Researcher: The target is an SCP domain-containing protein with this sequence: MPPSASRRYSRRAALALGASALLSACAATMPPMPAKTSDRPEDLTREQVVSAINAVRRANGAGAWTYNPALESAARAHARLMASQDKLSHDLGITLRQRVSEAGYVLAVGENLAKGYKTLPETIDGWLASPGHRNTLLSPKFVEFGLAFARTGSGKLYWAMIAGGPFEAWRI

The starting design is a 63-residue minibinder: MPYEVINVRFRRRDPETGEYIDLSSEIEEILFLLDEISPIVAVESLNPDPDDEEELRIYLRRR

Backbone model:
């Protein structure tokens, strides 16, 4: 027998007001402290980068990524190349596949690039607003990543993130 | 050794209403289907102009 909505409104518990309502309301309303991400990209630690990326993935139901230094090295080399030419491109004379292979990475990859964002949170928000970049950032096919940035002579930032993973994991 | 390249082009905004078109799940489904046909080895997102078409470039291993 369903204890319907009419039962709710007719059951005014004459509870002592202050005593019984205390803890559940307080616990439900406390916002989580935002993870601190440096406003200066030069001060970012690997732990902060991993935390920021995985916070976004977790918020969207995706599994956590691990960090891969070879993918970071490839991302840094490309961010520096973009900054040196002040040009946003996946290919400035060396393809994504070539760049990751030279870093020793042979599995499937995806790449997100950005220019002009001043902080990591802004860069992530920009990628989430682009369906293609969002798909790579939230993809269940990748399991690891690397991220880096570089500055132009005028101080503009170029960001690169390379995600990677064995697509064969989907064949089980 | 070349790859097959598939370009998926889409607009982020409806040109008549100006409203954002969220194609994230459709793109995910396309990528899953393509990978079942041939392994995806790279994905690049191209967004040269927010008022124009976005392009997702997908590299598949050639059979």
């Amino acid at each position: 027998m369903p204890p319907s909505a009419s039962r709710r409104y007719s059951r005014r518990a004459a509870l002592a007001l202050g005593a019984s309502a205390l803890l559940s309301a307080c616990a439900a309303t406390m916002p989580p402290m935002p993870a601190k991400t440096s406003d200066r990209p030069e001060d970012l630690t690997r732990e902060q980068v991993v935390s920021a990326i995985n916070a976004v993935r977790r918020a969207n139901g995706a599994g956590a990524w691990t960090y891969n230094p070879a993918l970071e090295s490839a991302a840094r080399a490309h961010a520096r190349l973009m900054a040196s030419q002040d040009k946003l491109s996946h290919d400035l004379g060396i393809t994504l596949r070539q760049r990751v292979s030279e870093a020793g990475y042979v599995l499937a990859v995806g790449e997100n690039l950005a220019k002009g964002y001043k902080t990591l949170p802004e860069t992530i928000d920009g990628w989430l607003a682009s369906p293609g970049h969002r798909n790579t950032l939230l993809s269940p096919k990748f399991v690891e990543f690397g991220l880096a940035f570089a500055r132009t002579g005028s101080g503009k930032l170029y960001w690169a993130m390379i995600a990677g993973g064995p697509f064969e994991a989907w064949r089980i | 050794m070349p790859y097959e390249v598939i370009n998926v082009r889409f607009r982020r905004r409806d040109p008549e209403t100006g409203e954002y078109i969220d194609l994230s799940s459709e793109i995910e489904e396309i990528l899953f289907l393509l990978d079942e046909i041939s392994p995806i080895v790279a994905v690049e997102s191209l967004n040269p102009d927010p008022d124009d078409e976005e392009e997702l470039r997908i590299y598949l291993r050639r059979r």

What does the site look like?

Modeller: It includes the target's strand residues A108 to N112 and much of the stretch from A129 to T136, along with H90, L96, R97 and the aromatics F142, F167 and W170. All structures and binding effects here are computed, not measured.

Researcher: What does D35N do in the binder's first helix?

Modeller: Predicted affinity increases. The starting design has no reliable placement on the target, whereas N35 lies against target W170 and hydrogen-bonds to its backbone. An amide can donate a hydrogen bond where a carboxylate cannot, which may explain the gain. This mutant becomes the parent sequence, on which further mutations are made.

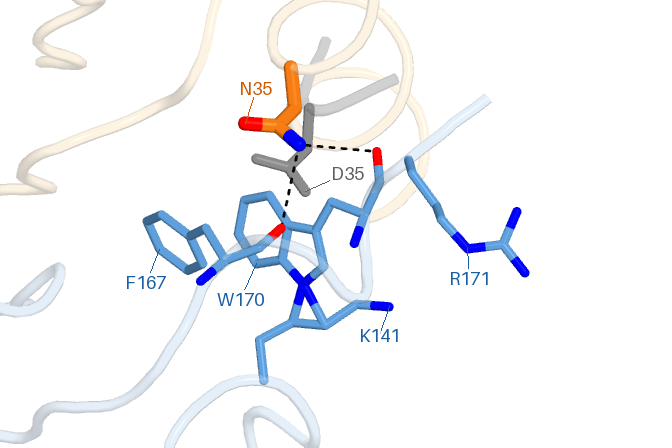
D35N near target F167 and W170, with the old side chain gray, the new one orange and target residues blue. Only one of the repeated predictions is pictured each time, with dashes for its possible hydrogen bonds; the discussion ignores those that don't recur across predictions.

Researcher: And L23K/F32D?

Modeller: It is expected to be a weaker binder, so the parent sequence stays. Binder loop residue L23 rests on target P131, and helix residue F32 grazes target W170 and I172. The mutant's placement is uncertain. Either new charge could be unwelcome beside these nonpolar groups.

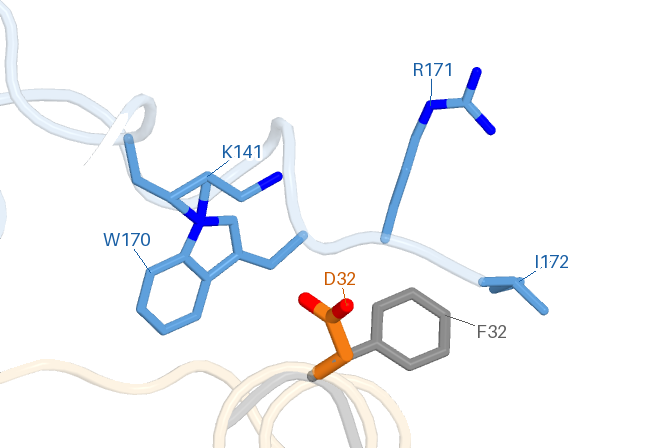
F32D laid onto the parent's pose, near target W170 and I172.

Researcher: What about Y20V/V41W?

Modeller: Predicted affinity decreases sharply, and no dependable complex emerges. In the parent, loop residue Y20 meets target A129, while V41, in the second strand, makes backbone hydrogen bonds to target R97 and V109. Tryptophan's bulk might disturb that strand pairing, though losing the tyrosine could also matter.

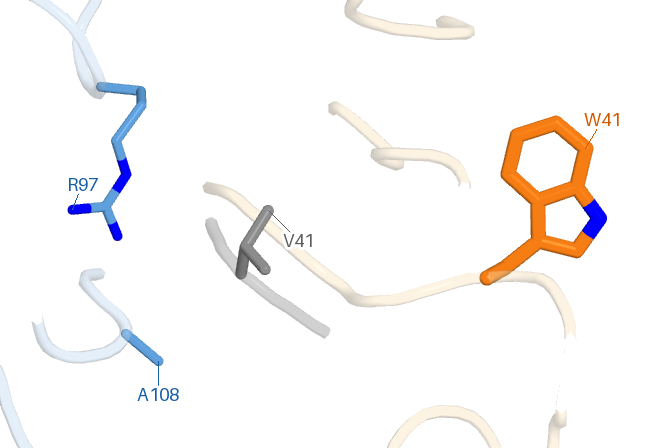
V41W laid onto the parent's pose, beside target R97 and A108.

Researcher: How does S45W/E54F fare?

Modeller: It is expected to be a much weaker binder. Binder S45, in the second strand, hydrogen-bonds with target H90, G132 and H133, and binder E54, in the third, with target S130, G132 and H133. The mutant cannot be placed reliably, perhaps because large rings do not fit so close to the target's backbone.

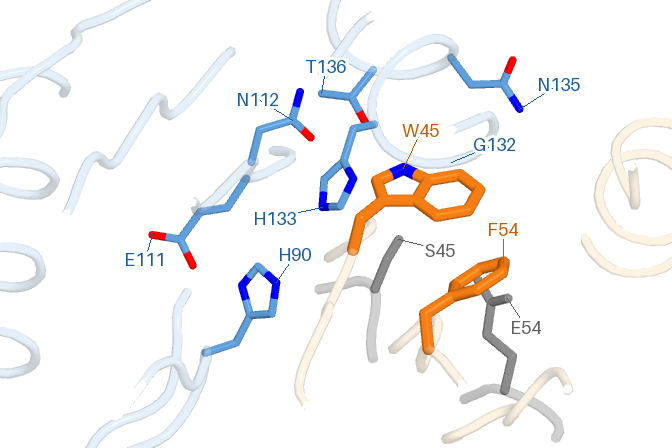
S45W/E54F with target H90, G132 and H133.

Researcher: What happens with Y3R/V43D?

Modeller: Predicted affinity decreases greatly, leaving the binding geometry unresolved. The parent's first-strand Y3 leans on target R97, and its second-strand V43 pairs backbone to backbone with target V109 and E111. An arginine could repel R97, and aspartate generally suits strands poorly.

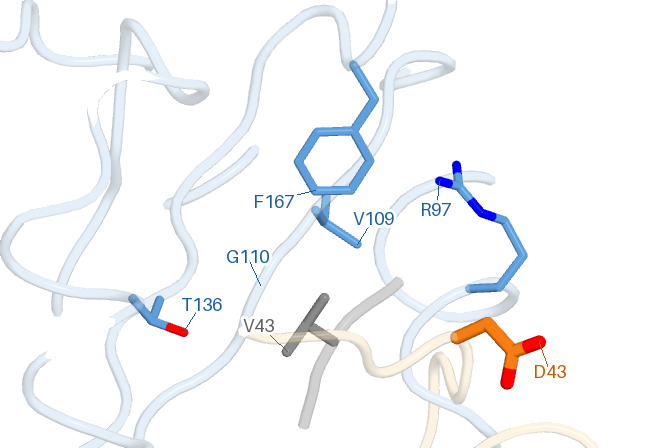
V43D laid onto the parent's pose, near target V109, G110 and F167.

Researcher: And Y20W/I40V, both in binder loops?

Modeller: Predicted affinity decreases. W20 keeps the tyrosine's contact with target A129. Binder I40 sits against target F167 and W170, but the shorter valine only brushes target A108 and F167. Reduced hydrophobic packing is the likelier cause, although the two mutations are not separated.

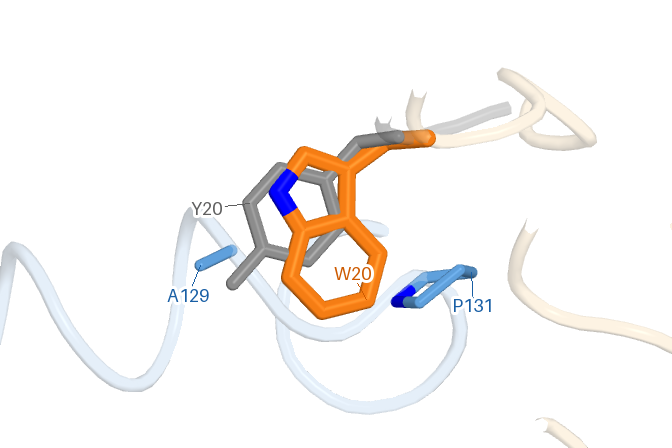
Y20W beside target A129 and P131.

Researcher: What does R12K/A42F give?

Modeller: A far weaker binder is expected, with no settled position on the target. Binder loop residue R12 lies against target P131, and second-strand A42 lightly contacts target L96 and V109. Phenylalanine may crowd the paired strands, or lysine may be a poor substitute for arginine's flat end group.

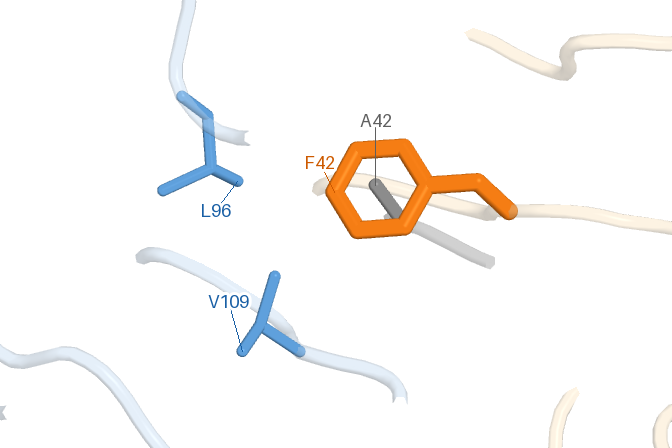
A42F laid onto the parent's pose, beside target L96 and V109.

Researcher: How about V43E/E54Y?

Modeller: Predicted affinity decreases steeply. The parent's V43 pairs with the target strand and its E54 bonds to target S130, G132 and H133, but the mutant's contacts cannot be assigned. Burying a charge at the strand junction could be costly, as could fitting a ring at 54.

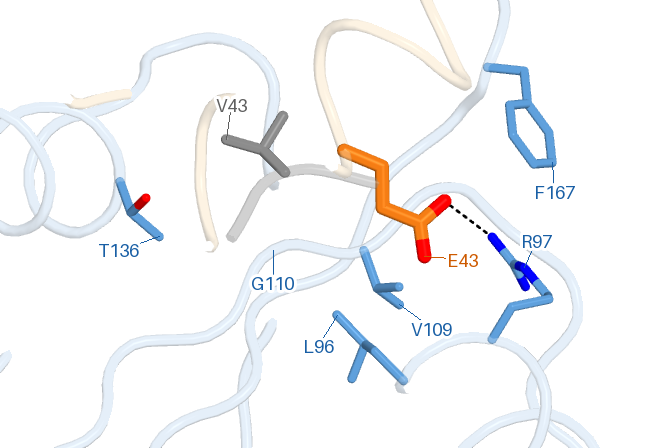
V43E among target V109, G110, T136 and F167.

Researcher: What about F32Y/V43I?

Modeller: This is expected to be a stronger binder, and it becomes the parent sequence. Y32 rests against target W170, which F32 only grazes. I43 keeps the backbone bonds to target V109 and E111 and, one carbon larger, reaches target F167. Binder L31 and N35 also gain contact with F167, and binder L56 with target G132. Fuller packing plausibly helps, but neither mutation can take the credit alone.

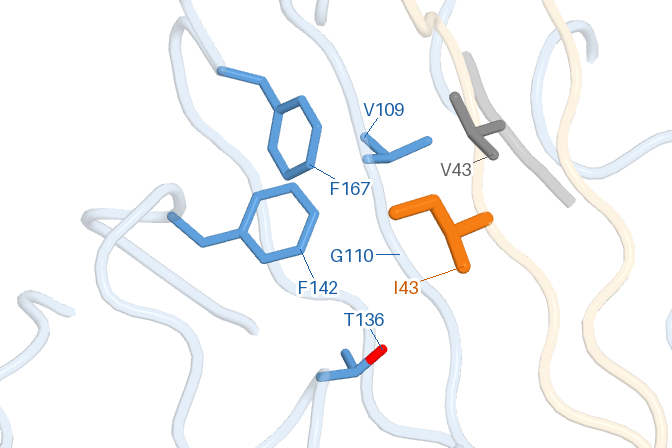
V43I with target V109, F142 and F167.

Researcher: What does I21M/I43E do to that parent?

Modeller: Predicted affinity decreases sharply, and the arrangement becomes uncertain. Binder loop residue I21 only skims target Y9 and P131, whereas I43 both pairs with the target strand and meets F167. Suspicion therefore falls on the glutamate, in line with the other acidic substitutions at 43.

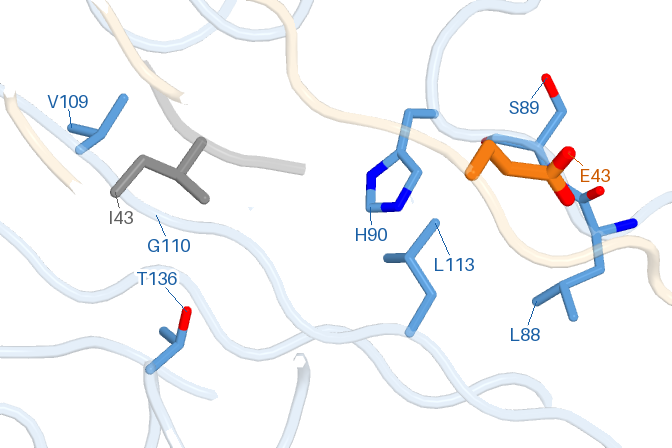
I43E laid onto the parent's pose, near target H90, V109 and T136.

Researcher: And Y32V/I43F?

Modeller: It is expected to be a much weaker binder, without a trustworthy placement. The parent's Y32 and I43 contact target W170 and F167, respectively. Valine may be too short for the first role and phenylalanine too bulky for the second, so hydrophobicity alone seems insufficient.

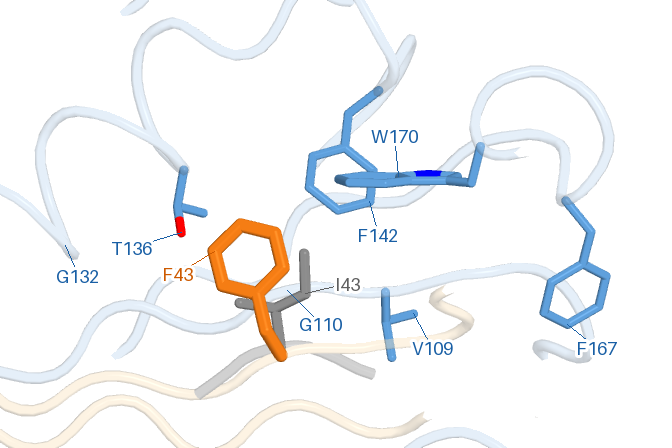
I43F among target V109, F142, F167 and W170.

Researcher: How does E44M/L46K fare in the second strand?

Modeller: There is a large decrease in predicted affinity. Both original residues lie against target H90, and E44 also meets target L96. The mutant has no well-defined complex. It removes a negative charge and adds a positive one, which may suit this surface poorly.

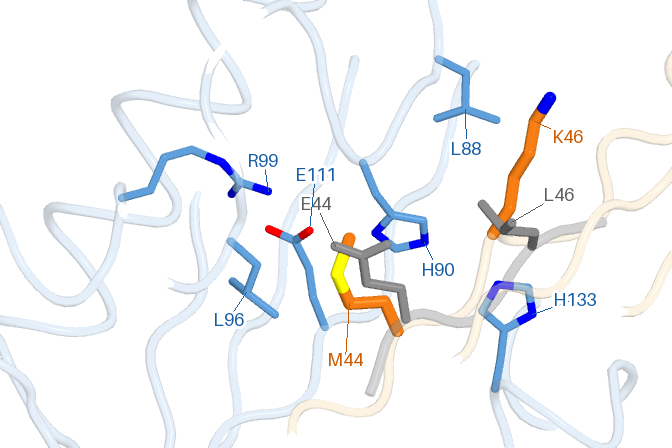
E44M/L46K near target H90, L96 and R99.

Researcher: What happens with Y3I/L23T?

Modeller: A much weaker binder is expected. Binder Y3 covers target R97 and binder L23 covers target P131, while the mutant's position is unclear. Losing either the ring beside arginine or leucine's reach toward proline could account for this.

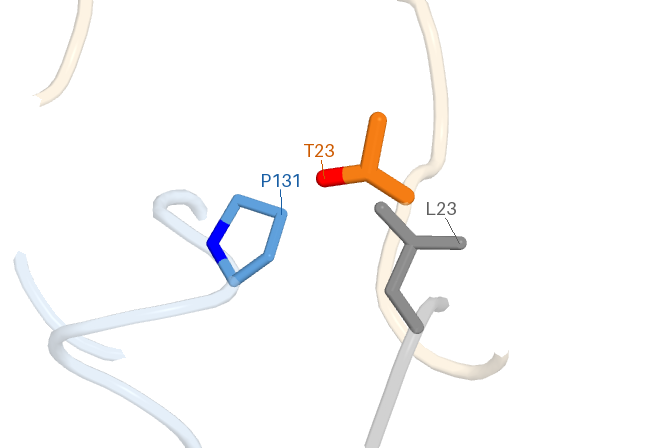
L23T beside target P131.

Researcher: And E44N by itself?

Modeller: Predicted affinity decreases greatly, and here a single mutation is responsible. E44's contacts with target H90 and L96 give way to an unresolved interface. Asparagine is shorter and neutral. Since the longer, neutral methionine also appears in a losing mutant, charge may matter, but the contacts do not establish why.

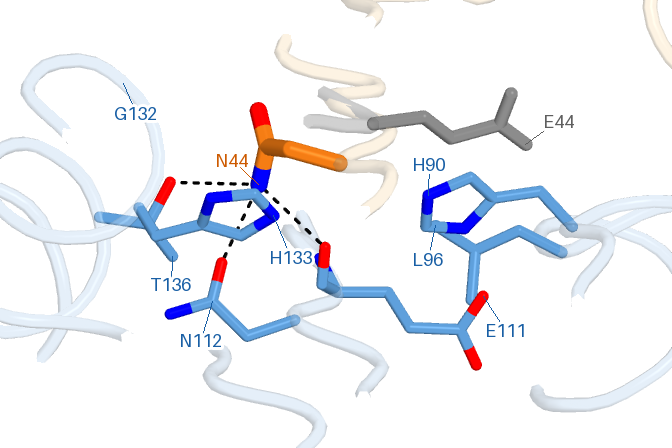
E44N with target H90, L96 and E111.

Researcher: What does Y32R/E54R give?

Modeller: It is expected to be a far weaker binder and cannot be positioned with confidence. In the parent, Y32 meets target W170, and E54 hydrogen-bonds to target S130 and the backbone of G132 and H133. A long, positive side chain may fit poorly in either place.

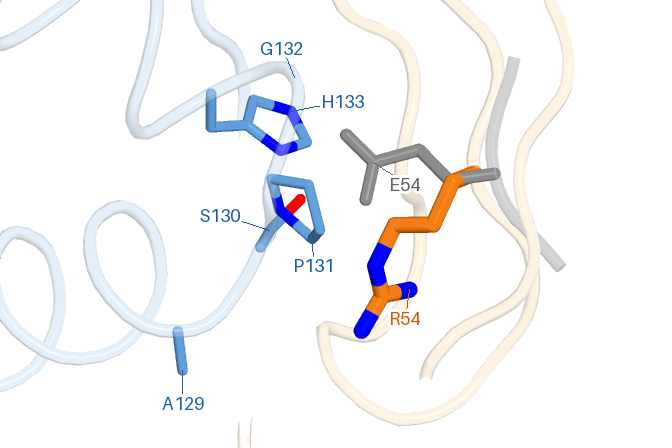
E54R near target S130, P131, G132 and H133.

Researcher: How about E19F/Y32T?

Modeller: Predicted affinity decreases steeply. Binder loop position 19 makes no lasting target contact with either side chain. T32 trades tyrosine's packing against target W170 for a hydrogen bond to target K141. Elsewhere, binder L23 loses target P131, and binder S45 loses its bond to the target's H133 backbone. The new polar contact apparently does not compensate.

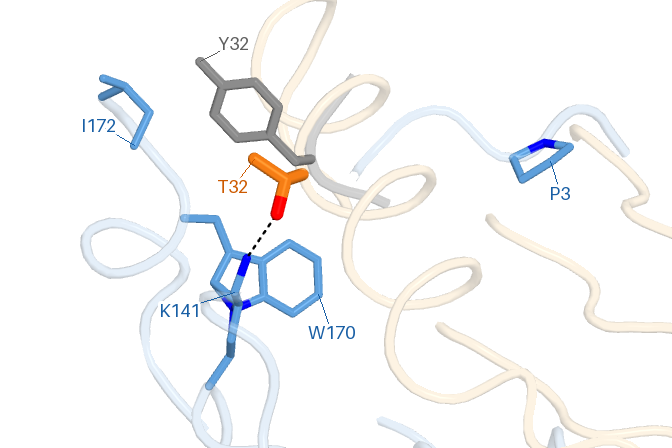
Y32T with target K141, W170 and I172.

Researcher: And I21R/E54V?

Modeller: Predicted affinity increases greatly, making this the parent sequence. R21, like isoleucine, only skims target P131. V54 gives up glutamate's hydrogen bonds and settles against that proline. Binder R12 gains a hydrogen bond to the target's A129 backbone, and binder N47 one to target S130. Meanwhile, binder F10 and L31 lose contact with target P131 and F167, respectively, and S45 loses its bond to the target's H133 backbone. A compact, strand-favoring valine may suit the proline better than glutamate or the larger substitutes, though R21 could also contribute.

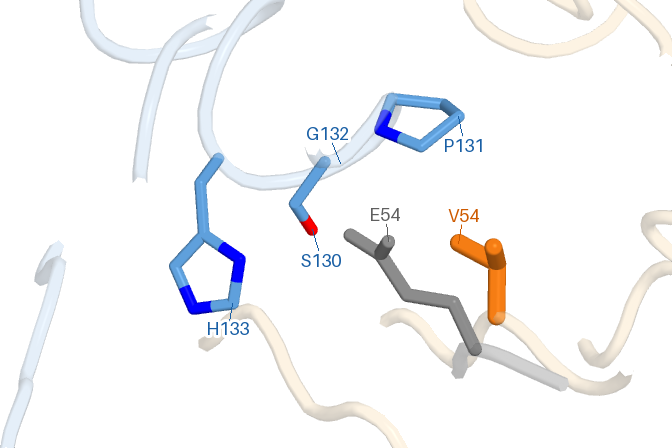
E54V beside target S130, P131, G132 and H133.

Researcher: What does S24Q/L31S do in the first helix?

Modeller: A much weaker binder is expected, with no clear bound arrangement. Binder S24 has no persistent target contact, but L31 rests on target W170. Replacing that leucine with a small polar residue is the more plausible cause.

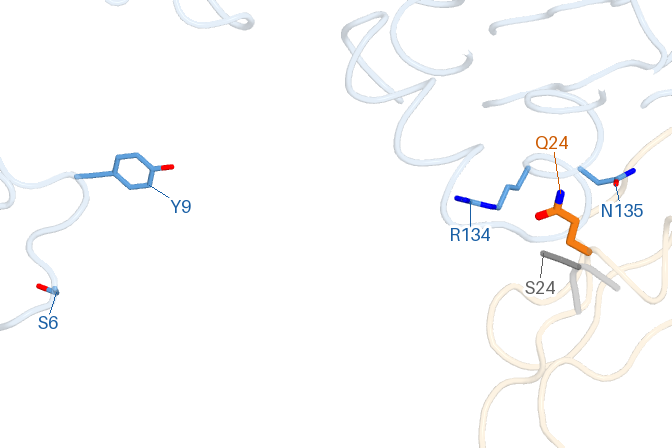
S24Q near target Y9, R134 and N135.

Researcher: What about R12E/E44M?

Modeller: Predicted affinity decreases sharply, and the placement is unreliable. The parent's R12 bonds to the target's A129 backbone and lies against P131, while its E44 meets target H90 and L96. Glutamate cannot donate arginine's hydrogen bond, and E44N already shows that position 44 is sensitive, so both mutations may hurt.

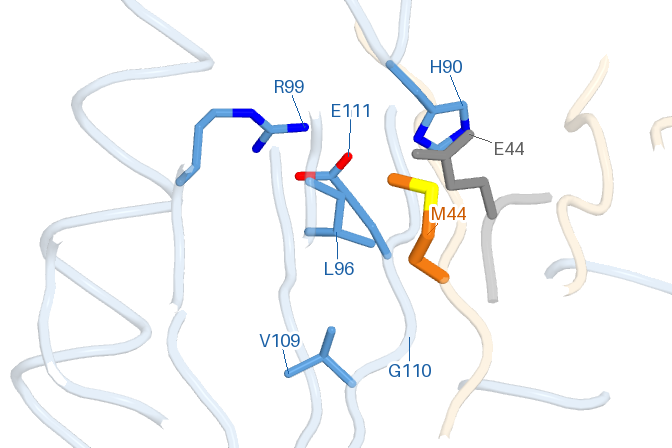
E44M laid onto the parent's pose, near target H90, L96 and R99.

Researcher: Which design ranks highest overall?

Modeller: The one carrying I21R/F32Y/D35N/V43I/E54V, which is expected to be a much stronger binder than the start and has a confidently predicted interface. Its sequence is: MPYEVINVRFRRRDPETGEYRDLSSEIEEILYLLNEISPIVAIESLNPDPDDEVELRIYLRRR

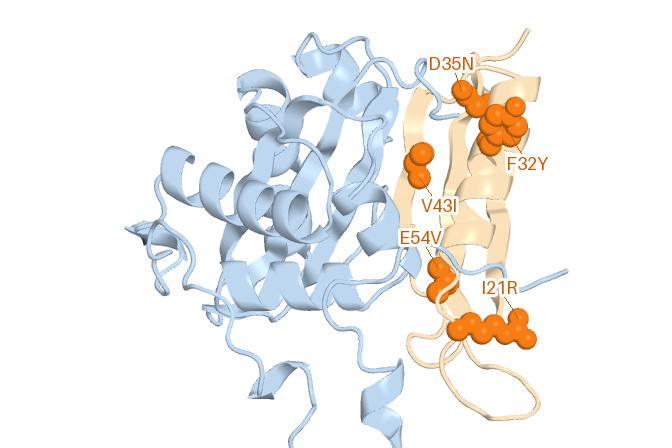
The whole final complex, with the target pale blue, the binder pale orange and side chains that differ from the start as orange spheres.

Researcher: So what does this target want from a binder?

Modeller: The predictions favor a strand that pairs with target V109 and E111 through binder positions 41 and 43, with valine at 41, a small residue at 42 and isoleucine at 43 reaching target F167. Further along, they favor glutamate at 44, serine at 45 and leucine at 46, against target H90 and its neighbors.

On one flank, binder L31, Y32 and I40 cover target W170 and F167 with hydrophobic or aromatic side chains, and an amide at 35 bonds to the target's backbone. On the other, binder L23, I27 and a compact V54 gather around target P131, while binder R12 and N47 supply hydrogen bonds. Binder Y3 lays a ring against target R97.

The predictions disfavor acids at 35 and 43, large rings at 41 to 43, 45 or 54, replacing E44, and trimming the side chains that meet the target's aromatics. Only D35N and E44N are assessed alone, so the other preferences are inferences from paired mutations and modelled contacts.